Client: Which surface of the target does this binder cover? The binder is a 67-residue minibinder, and the target is a NUDIX hydrolase domain-containing protein from the Rhizobium/Agrobacterium group.

Target: MLANDNKSPSGDLAREIAQAGAICYRRADDGRLEVLMVGSRRNGRWGVPKGHLAAGESSDLTASRESFEEAGVIGSVDRAVFGSFTYRKDSTPHRYHVAVHLLEVTGISDDYPEKTIRKKAWFPLDAAVTEASQPGLRALMVKLANSMRVPSF

Starting binder: HDERYALVPLLALRRQLEKAEAGDPDYTAEDFLKVFRVAARYARDFPDIREAAEEVLRRYEAFLRSQ

A model of the two together, with the target as the first chain:
């Protein structure tokens, strides 16, 4: 007797959850890039602002909105996806796929929703490569470092 | 000055209302009001965006009264 032929092996397979986030950057006076990073809510590990797409929201707008909500960032988000990474949380079987946009920071609001629950800090880009907790995010920081010829205007 | 990026605080404000209406555990009234103040500030020179933010506030106040 063949049971479960039309069902995936577990029926409760981990779902891949779509998110968007931003590498929020600025240029220091010497022309080098710095990245604003946030700590995760659970354990404070360094990453980028990110979250679920709201209904009808494109990933660049999600990335920009999450950067404001998590870090107070206001800036100019590139509509093109720079790259993506996946990650998992130990507490769930879900995988999270994050579309990452570049966001040039033009201002920081002092008022924003997650001010009291997330740390944030500016890192030189070479330090951000080391400090990012997710391997796929580190790879995107390396990609950015290799493309440091983003036109300076 | 780009009107498009003046919309970002408004999008965050709409998201806060959605969280409140859905009973999202991450929602707080304090966060809604913080986002409203920012949205109003960035909408200062954009009357349509400012009116949209005020409409979200009116819907939020009605939601609170319905609780």
């Amino acid at each position: 007797m063949l049971a479960n032929d039309n069902k995936s092996p577990s029926g409760d397979l981990a779902r891949e959850i779509a998110q968007a986030g931003a590498i929020c950057y600025r240029r220091a006076d010497d022309g080098r890039l710095e990245v604003l990073m946030v700590g995760s809510r659970r354990n404070g590990r360094w990453g980028v602002p990110k979250g679920h797409l709201a209904a009808g929201e494109s990933s660049d707008l999600t990335a920009s909105r999450e950067s404001f909500e998590e870090a107070g960032v206001i800036g100019s988000v590139d509509r093109a996806v720079f790259g993506s990474f996946t990650y998992r949380k130990d507490s769930t079987p879900h995988r999270y796929h994050v579309a990452v946009h570049l966001l040039e920071v033009t201002g920081i609001s002092d008022d924003y929703p997650e001010k009291t629950i997330r740390k944030k800090a500016w890192f030189p880009l070479d330090a951000a490569v080391t400090e990012a907790s997710q391997p796929g995010l580190r790879a995107l920081m390396v990609k950015l470092a290799n493309s440091m010829r983003v036109p300076s205007f | 000055h780009d009107e498009r990026y003046a919309l970002v605080p408004l999008l965050a404000l709409r998201r806060q209302l959605e969280k409140a209406e859905a009973g999202d555990p991450d929602y707080t009234a304090e966060d809604f009001l913080k986002v409203f103040r920012v949205a109003a500030r960035y909408a200062r020179d954009f009357p349509d965006i400012r009116e949209a933010a005020e409409e979200v506030l009116r819907r939020y106040e009605a939601f609170l009264r319905s609780q």

Consultant: It covers a target helix bearing Leu61, Phe68 and Glu69, a strand around Ile74, and loops carrying Arg41, Asp111 and Pro113, mostly with its first two helices. All structures and changes in binding discussed here are computed predictions, not measurements.

Client: In the first round, is binding worse or better with glutamate in place of the binder's Arg41?

Consultant: Better, by prediction, so this becomes the current lead. Neither side chain, on the second helix, makes a lasting target contact. Elsewhere, binder Arg4 loses both a salt bridge to target Asp60 and a like-charge approach to Arg79. The contacts don't explain the gain.

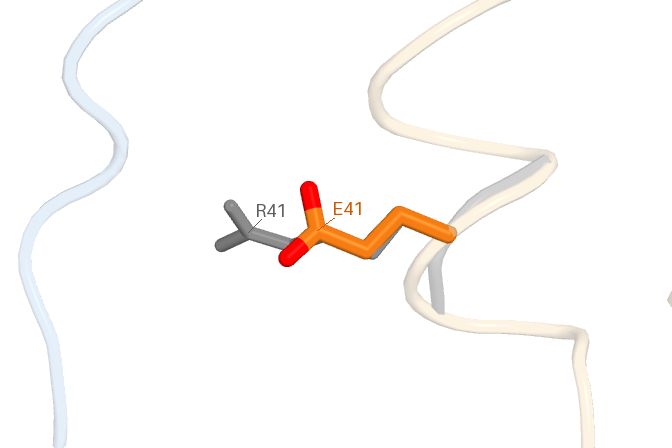
Glutamate (orange) in place of binder Arg41 (gray), with no target residue (blue in close-ups) near enough to draw. The close-ups each come from a single predicted structure, whose polar contacts are dashed; some don't hold up in repeat predictions, and the text doesn't count them.

Client: Is leucine in place of binder Ala12 an upgrade over the current lead?

Consultant: No, it's a large predicted downgrade. Ala12, on the first helix, sits against target Phe68 and Glu69. With leucine, the binder can't be placed reliably, which suggests that there is little room here.

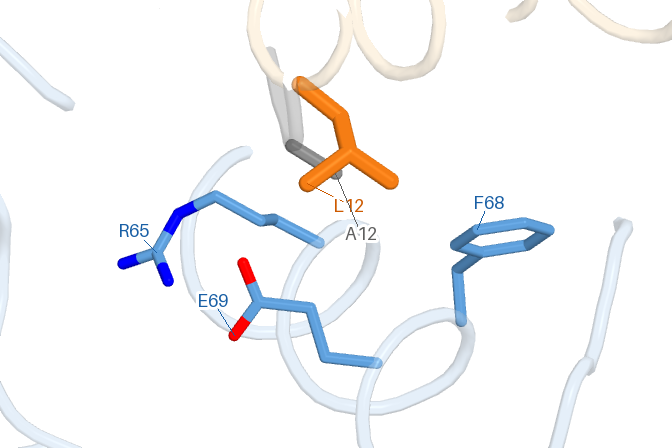
Leucine in place of Ala12, with target Arg65, Phe68 and Glu69.

Client: Is it a neutral change to put glutamine in place of binder Asp31 and arginine in place of Lys34?

Consultant: No, it's predicted to be detrimental. On the second helix, Asp31 rests against target Pro113, whereas glutamine hydrogen-bonds to that residue's backbone. Lys34 only grazes target Tyr112, whereas arginine lies against it and Asp111. Binder Val35 loses contact with target Phe68, which may offset those gains, but neither mutation can be blamed alone.

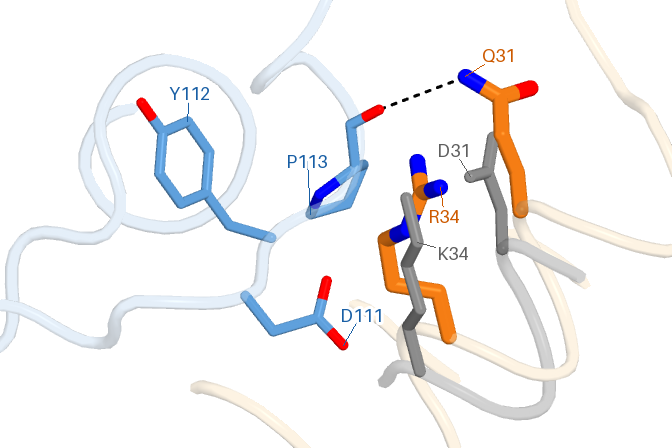
Glutamine in place of Asp31 and arginine in place of Lys34, with target Asp111, Tyr112 and Pro113.

Client: Would a variant with serine in place of binder Asp26 outcompete the current lead?

Consultant: No, it's expected to lose. Asp26, in a loop, forms a salt bridge with target Arg41. Uncharged serine holds no steady contact, so the missing charge pair is the likely cost.

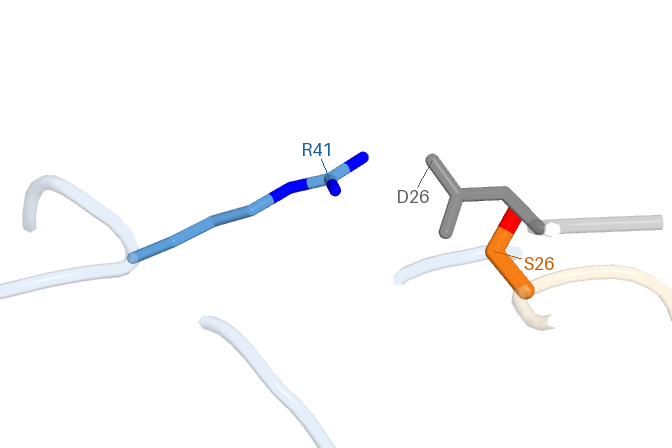
Serine in place of Asp26, with target Arg41.

Client: Is binding worse or better with tryptophan in place of binder Tyr42?

Consultant: Much worse, as modelled. Both rings reach from the second helix to target Ile74, but binder Tyr5, Pro9 and Leu11 lose their respective contacts with target Thr106, Ile74 and Leu61. Although binder Arg4 gains contacts, the larger ring may disturb how the first helix sits.

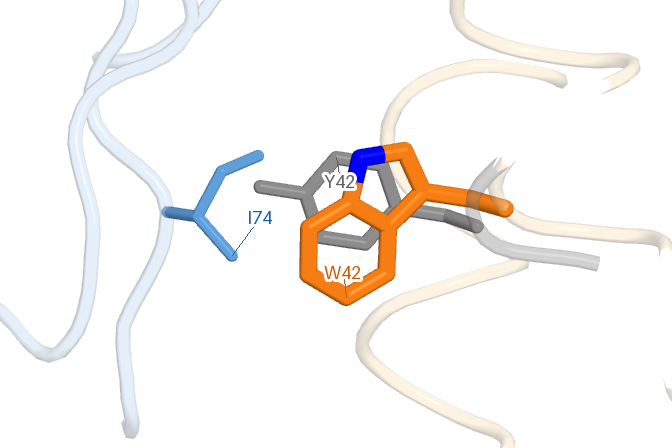
Tryptophan in place of Tyr42, with target Ile74.

Client: Is threonine in place of binder Val38 an upgrade?

Consultant: No, a steep downgrade in predicted binding. Val38, on the second helix, nestles against target Phe68 and Asp111. Threonine still touches Phe68 and hydrogen-bonds to target Ser109 and the Asp111 backbone. Those bonds may not repay the cost of stripping water from a hydroxyl beside an aromatic ring.

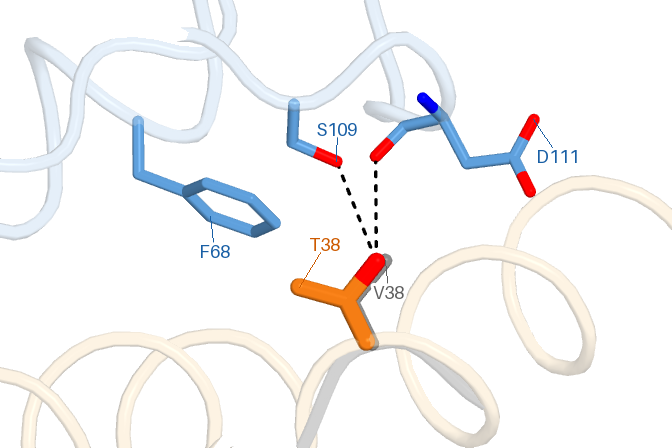
Threonine in place of Val38, with target Phe68, Ser109 and Asp111.

Client: Is alanine in place of that same Val38 neutral?

Consultant: No, it's computed to be highly detrimental. Alanine meets target Phe68 but no longer reaches Asp111. Taken with threonine, this suggests that the position needs both valine's bulk and its nonpolar character.

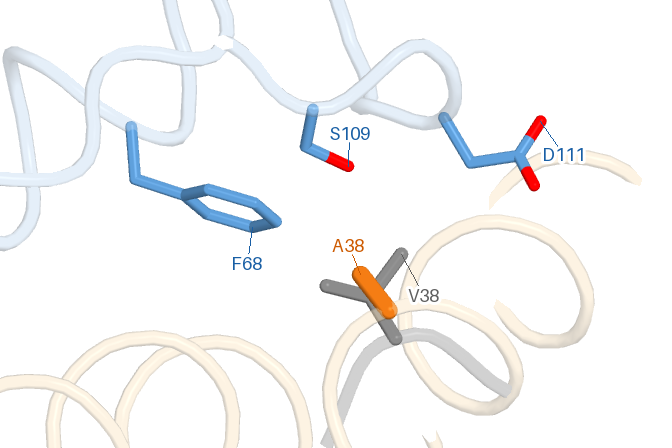
Alanine in place of Val38, with target Phe68, Ser109 and Asp111.

Client: Would the binder with glutamine in place of Tyr5 outcompete the current lead?

Consultant: Yes, plausibly, and by a wide predicted margin, so glutamine is carried forward. Tyr5, on the first helix, lies across target Ile74, Gly75, Ser76 and Thr106. Glutamine stays against Ile74 and Gly75 and hydrogen-bonds to Ser76 and Thr106. Binder Arg4 regains its bridge to target Asp60, while binder Arg37 and Val38 let go of target Asp111. Shedding a bulky ring against these strands may matter more than the new bonds.

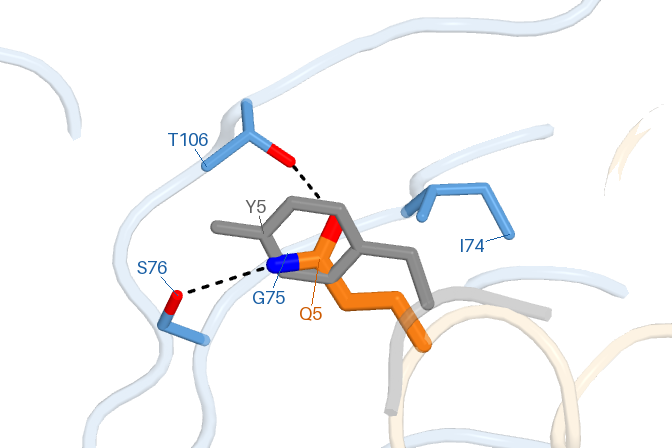
Glutamine in place of Tyr5, with target Ile74, Gly75, Ser76 and Thr106.

Client: Is binding worse or better with tyrosine in place of binder Arg4 and isoleucine in place of Val38?

Consultant: The prediction is far worse. On the first helix, tyrosine gives up arginine's salt bridge to target Asp60, touching Leu61 and Val77 and hydrogen-bonding to Ser64. Isoleucine keeps target Phe68 and adds Asp111. The lost charge pair or crowding by isoleucine could be responsible, and this round can't separate them.

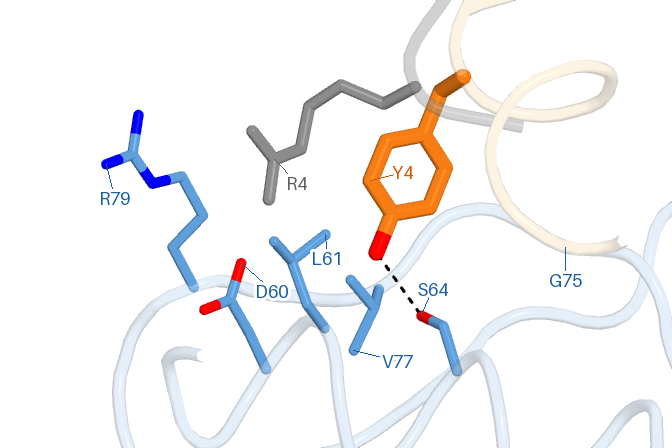
Tyrosine in place of Arg4, with target Asp60, Leu61, Ser64, Gly75, Val77 and Arg79.

Client: Is phenylalanine in place of binder Pro9, with aspartate in place of Val35, an upgrade?

Consultant: No, it's a severe computed downgrade. Pro9, on the first helix, touches target Ile74, and Val35, on the second, touches target Pro113. The variant has no trustworthy bound arrangement. Added bulk, a charge at a nonpolar contact, or both might be the cause.

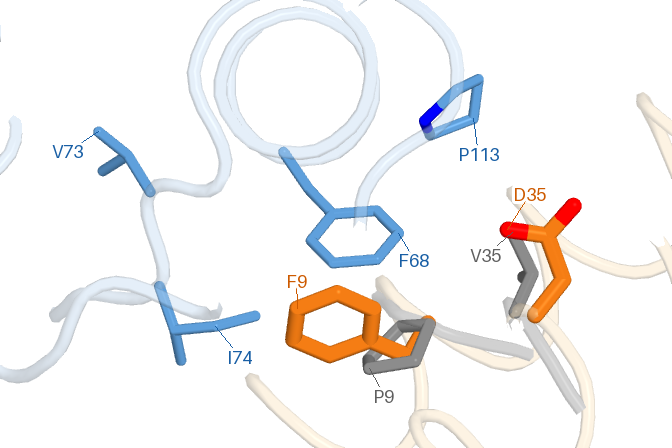
Phenylalanine in place of Pro9 and aspartate in place of Val35, laid onto the earlier pose, with target Phe68, Val73, Ile74 and Pro113.

Client: Is valine in place of binder Leu7 neutral for binding?

Consultant: Yes, it's predicted to be about neutral, and leucine stays. Leu7, on the first helix, touches target Leu61, while the shorter valine makes no lasting contact. That contact seems dispensable.

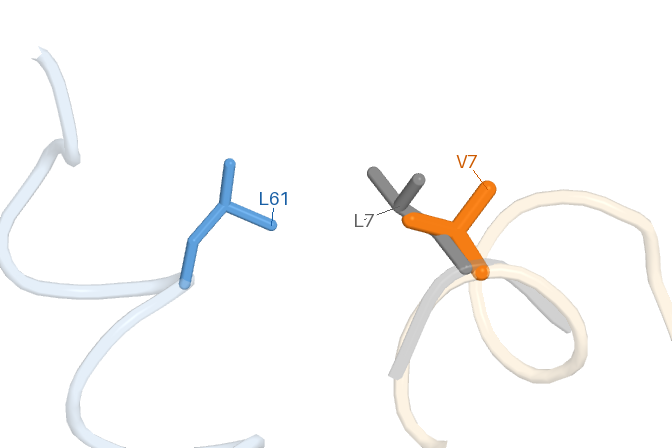
Valine in place of Leu7, with target Leu61.

Client: Would a variant with tyrosine in place of binder His1 and threonine in place of Asp31 outcompete the current lead?

Consultant: Yes, it's expected to, and both mutations are kept. Neither residue at the binder's tip engages the target steadily. Threonine settles against target Pro113, which aspartate only brushes in the current lead, and binder Pro9 gains contact with target Phe68. Threonine's methyl group may suit the proline ring, but the credit can't be assigned to either mutation.

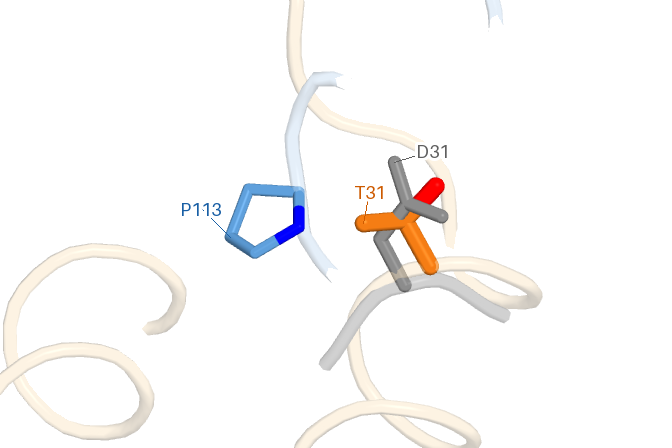
Threonine in place of Asp31, with target Pro113.

Client: Is binding worse or better with aspartate in place of binder Ala12?

Consultant: Far worse, by prediction. Like alanine, aspartate lies against target Phe68 and Glu69, but it brings a negative charge close to that glutamate, and the binder shifts. Repulsion probably adds to the crowding suggested by leucine.

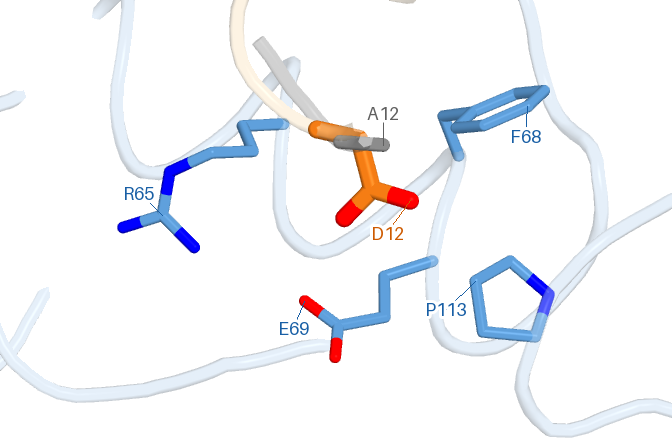
Aspartate in place of Ala12, with target Arg65, Phe68, Glu69 and Pro113.

Client: Is alanine in place of binder Val8 an upgrade?

Consultant: No, it's modelled as a sideways move, so valine stays. Val8, on the first helix, touches target Ser64, Phe68 and Ile74, while alanine retains only Ser64. Filling this space completely appears unnecessary.

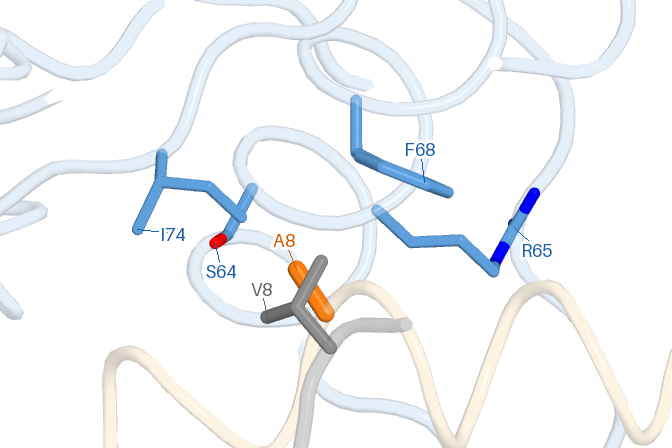
Alanine in place of Val8, with target Ser64, Arg65, Phe68 and Ile74.

Client: Is threonine in place of binder Gln5 a neutral change?

Consultant: Yes, roughly neutral in predicted binding, and glutamine stays. Threonine only skims target Ile74 and Gly75 and lacks glutamine's hydrogen bond to Thr106. That supports the idea that the earlier gain comes mainly from removing tyrosine.

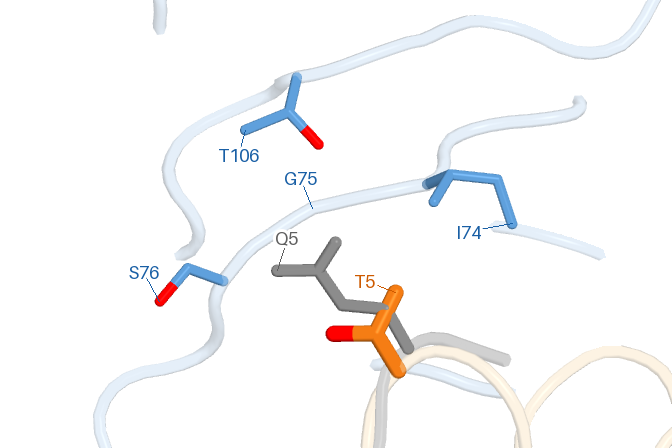
Threonine in place of Gln5, with target Ile74, Gly75, Ser76 and Thr106.

Client: Would the binder with tyrosine in place of Val8 outcompete the current lead?

Consultant: No, it's predicted to lose. Tyrosine keeps valine's partners, adds target Gly75 and Leu103, and hydrogen-bonds to Ser64 and the Gly75 backbone. However, binder Arg15 loses its salt bridges to target Glu66 and Glu69. Accommodating the ring may cost more farther along the helix than it gains locally.

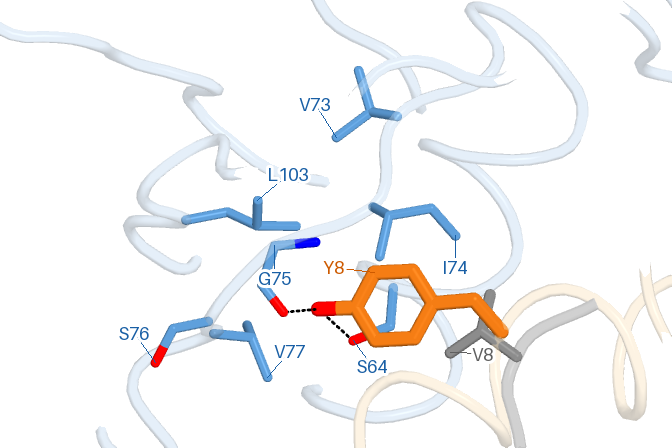
Tyrosine in place of Val8, with target residues including Ser64, Ile74, Gly75 and Leu103.

Client: Which design is best overall?

Consultant: The one carrying Tyr1, Gln5, Thr31 and Glu41. It's predicted to bind far better than the start, with a confidently modelled interface.

Final binder: YDERQALVPLLALRRQLEKAEAGDPDYTAETFLKVFRVAAEYARDFPDIREAAEEVLRRYEAFLRSQ

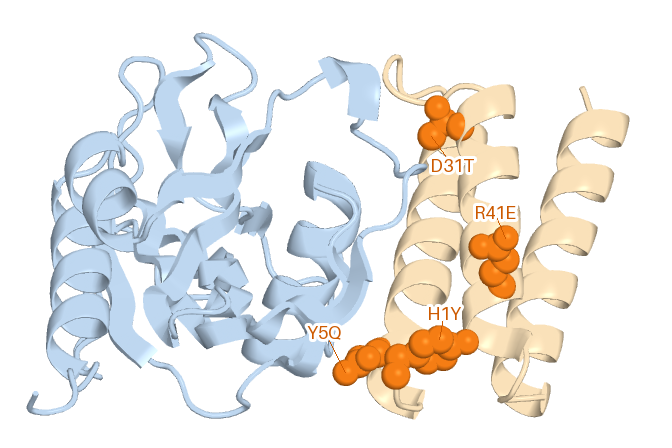
The final complex, with the target pale blue, the binder pale orange and side chains that differ from the start as orange spheres.

Client: What does this target want from a binder?

Consultant: The predictions favor compact nonpolar side chains around target Phe68 and Ile74. In the binder, that means alanine at 12, valine at 38, and valine or alanine at 8, alongside Pro9 and tyrosine rather than tryptophan at 42. Position 5 does better with a modest polar residue than with tyrosine, and binder Thr31 and Val35 cover target Pro113.

The favored design also pairs binder Asp26 with target Arg41, binder Arg4 with target Asp60, and binder Arg15 with target Glu66 and Glu69, though only Asp26 is tested alone. The predictions argue against extra bulk at binder positions 8, 12 and 42, negative charge at 12, and a polar or smaller residue at 38. Added hydrogen bonds are not enough to justify a mutation on this surface.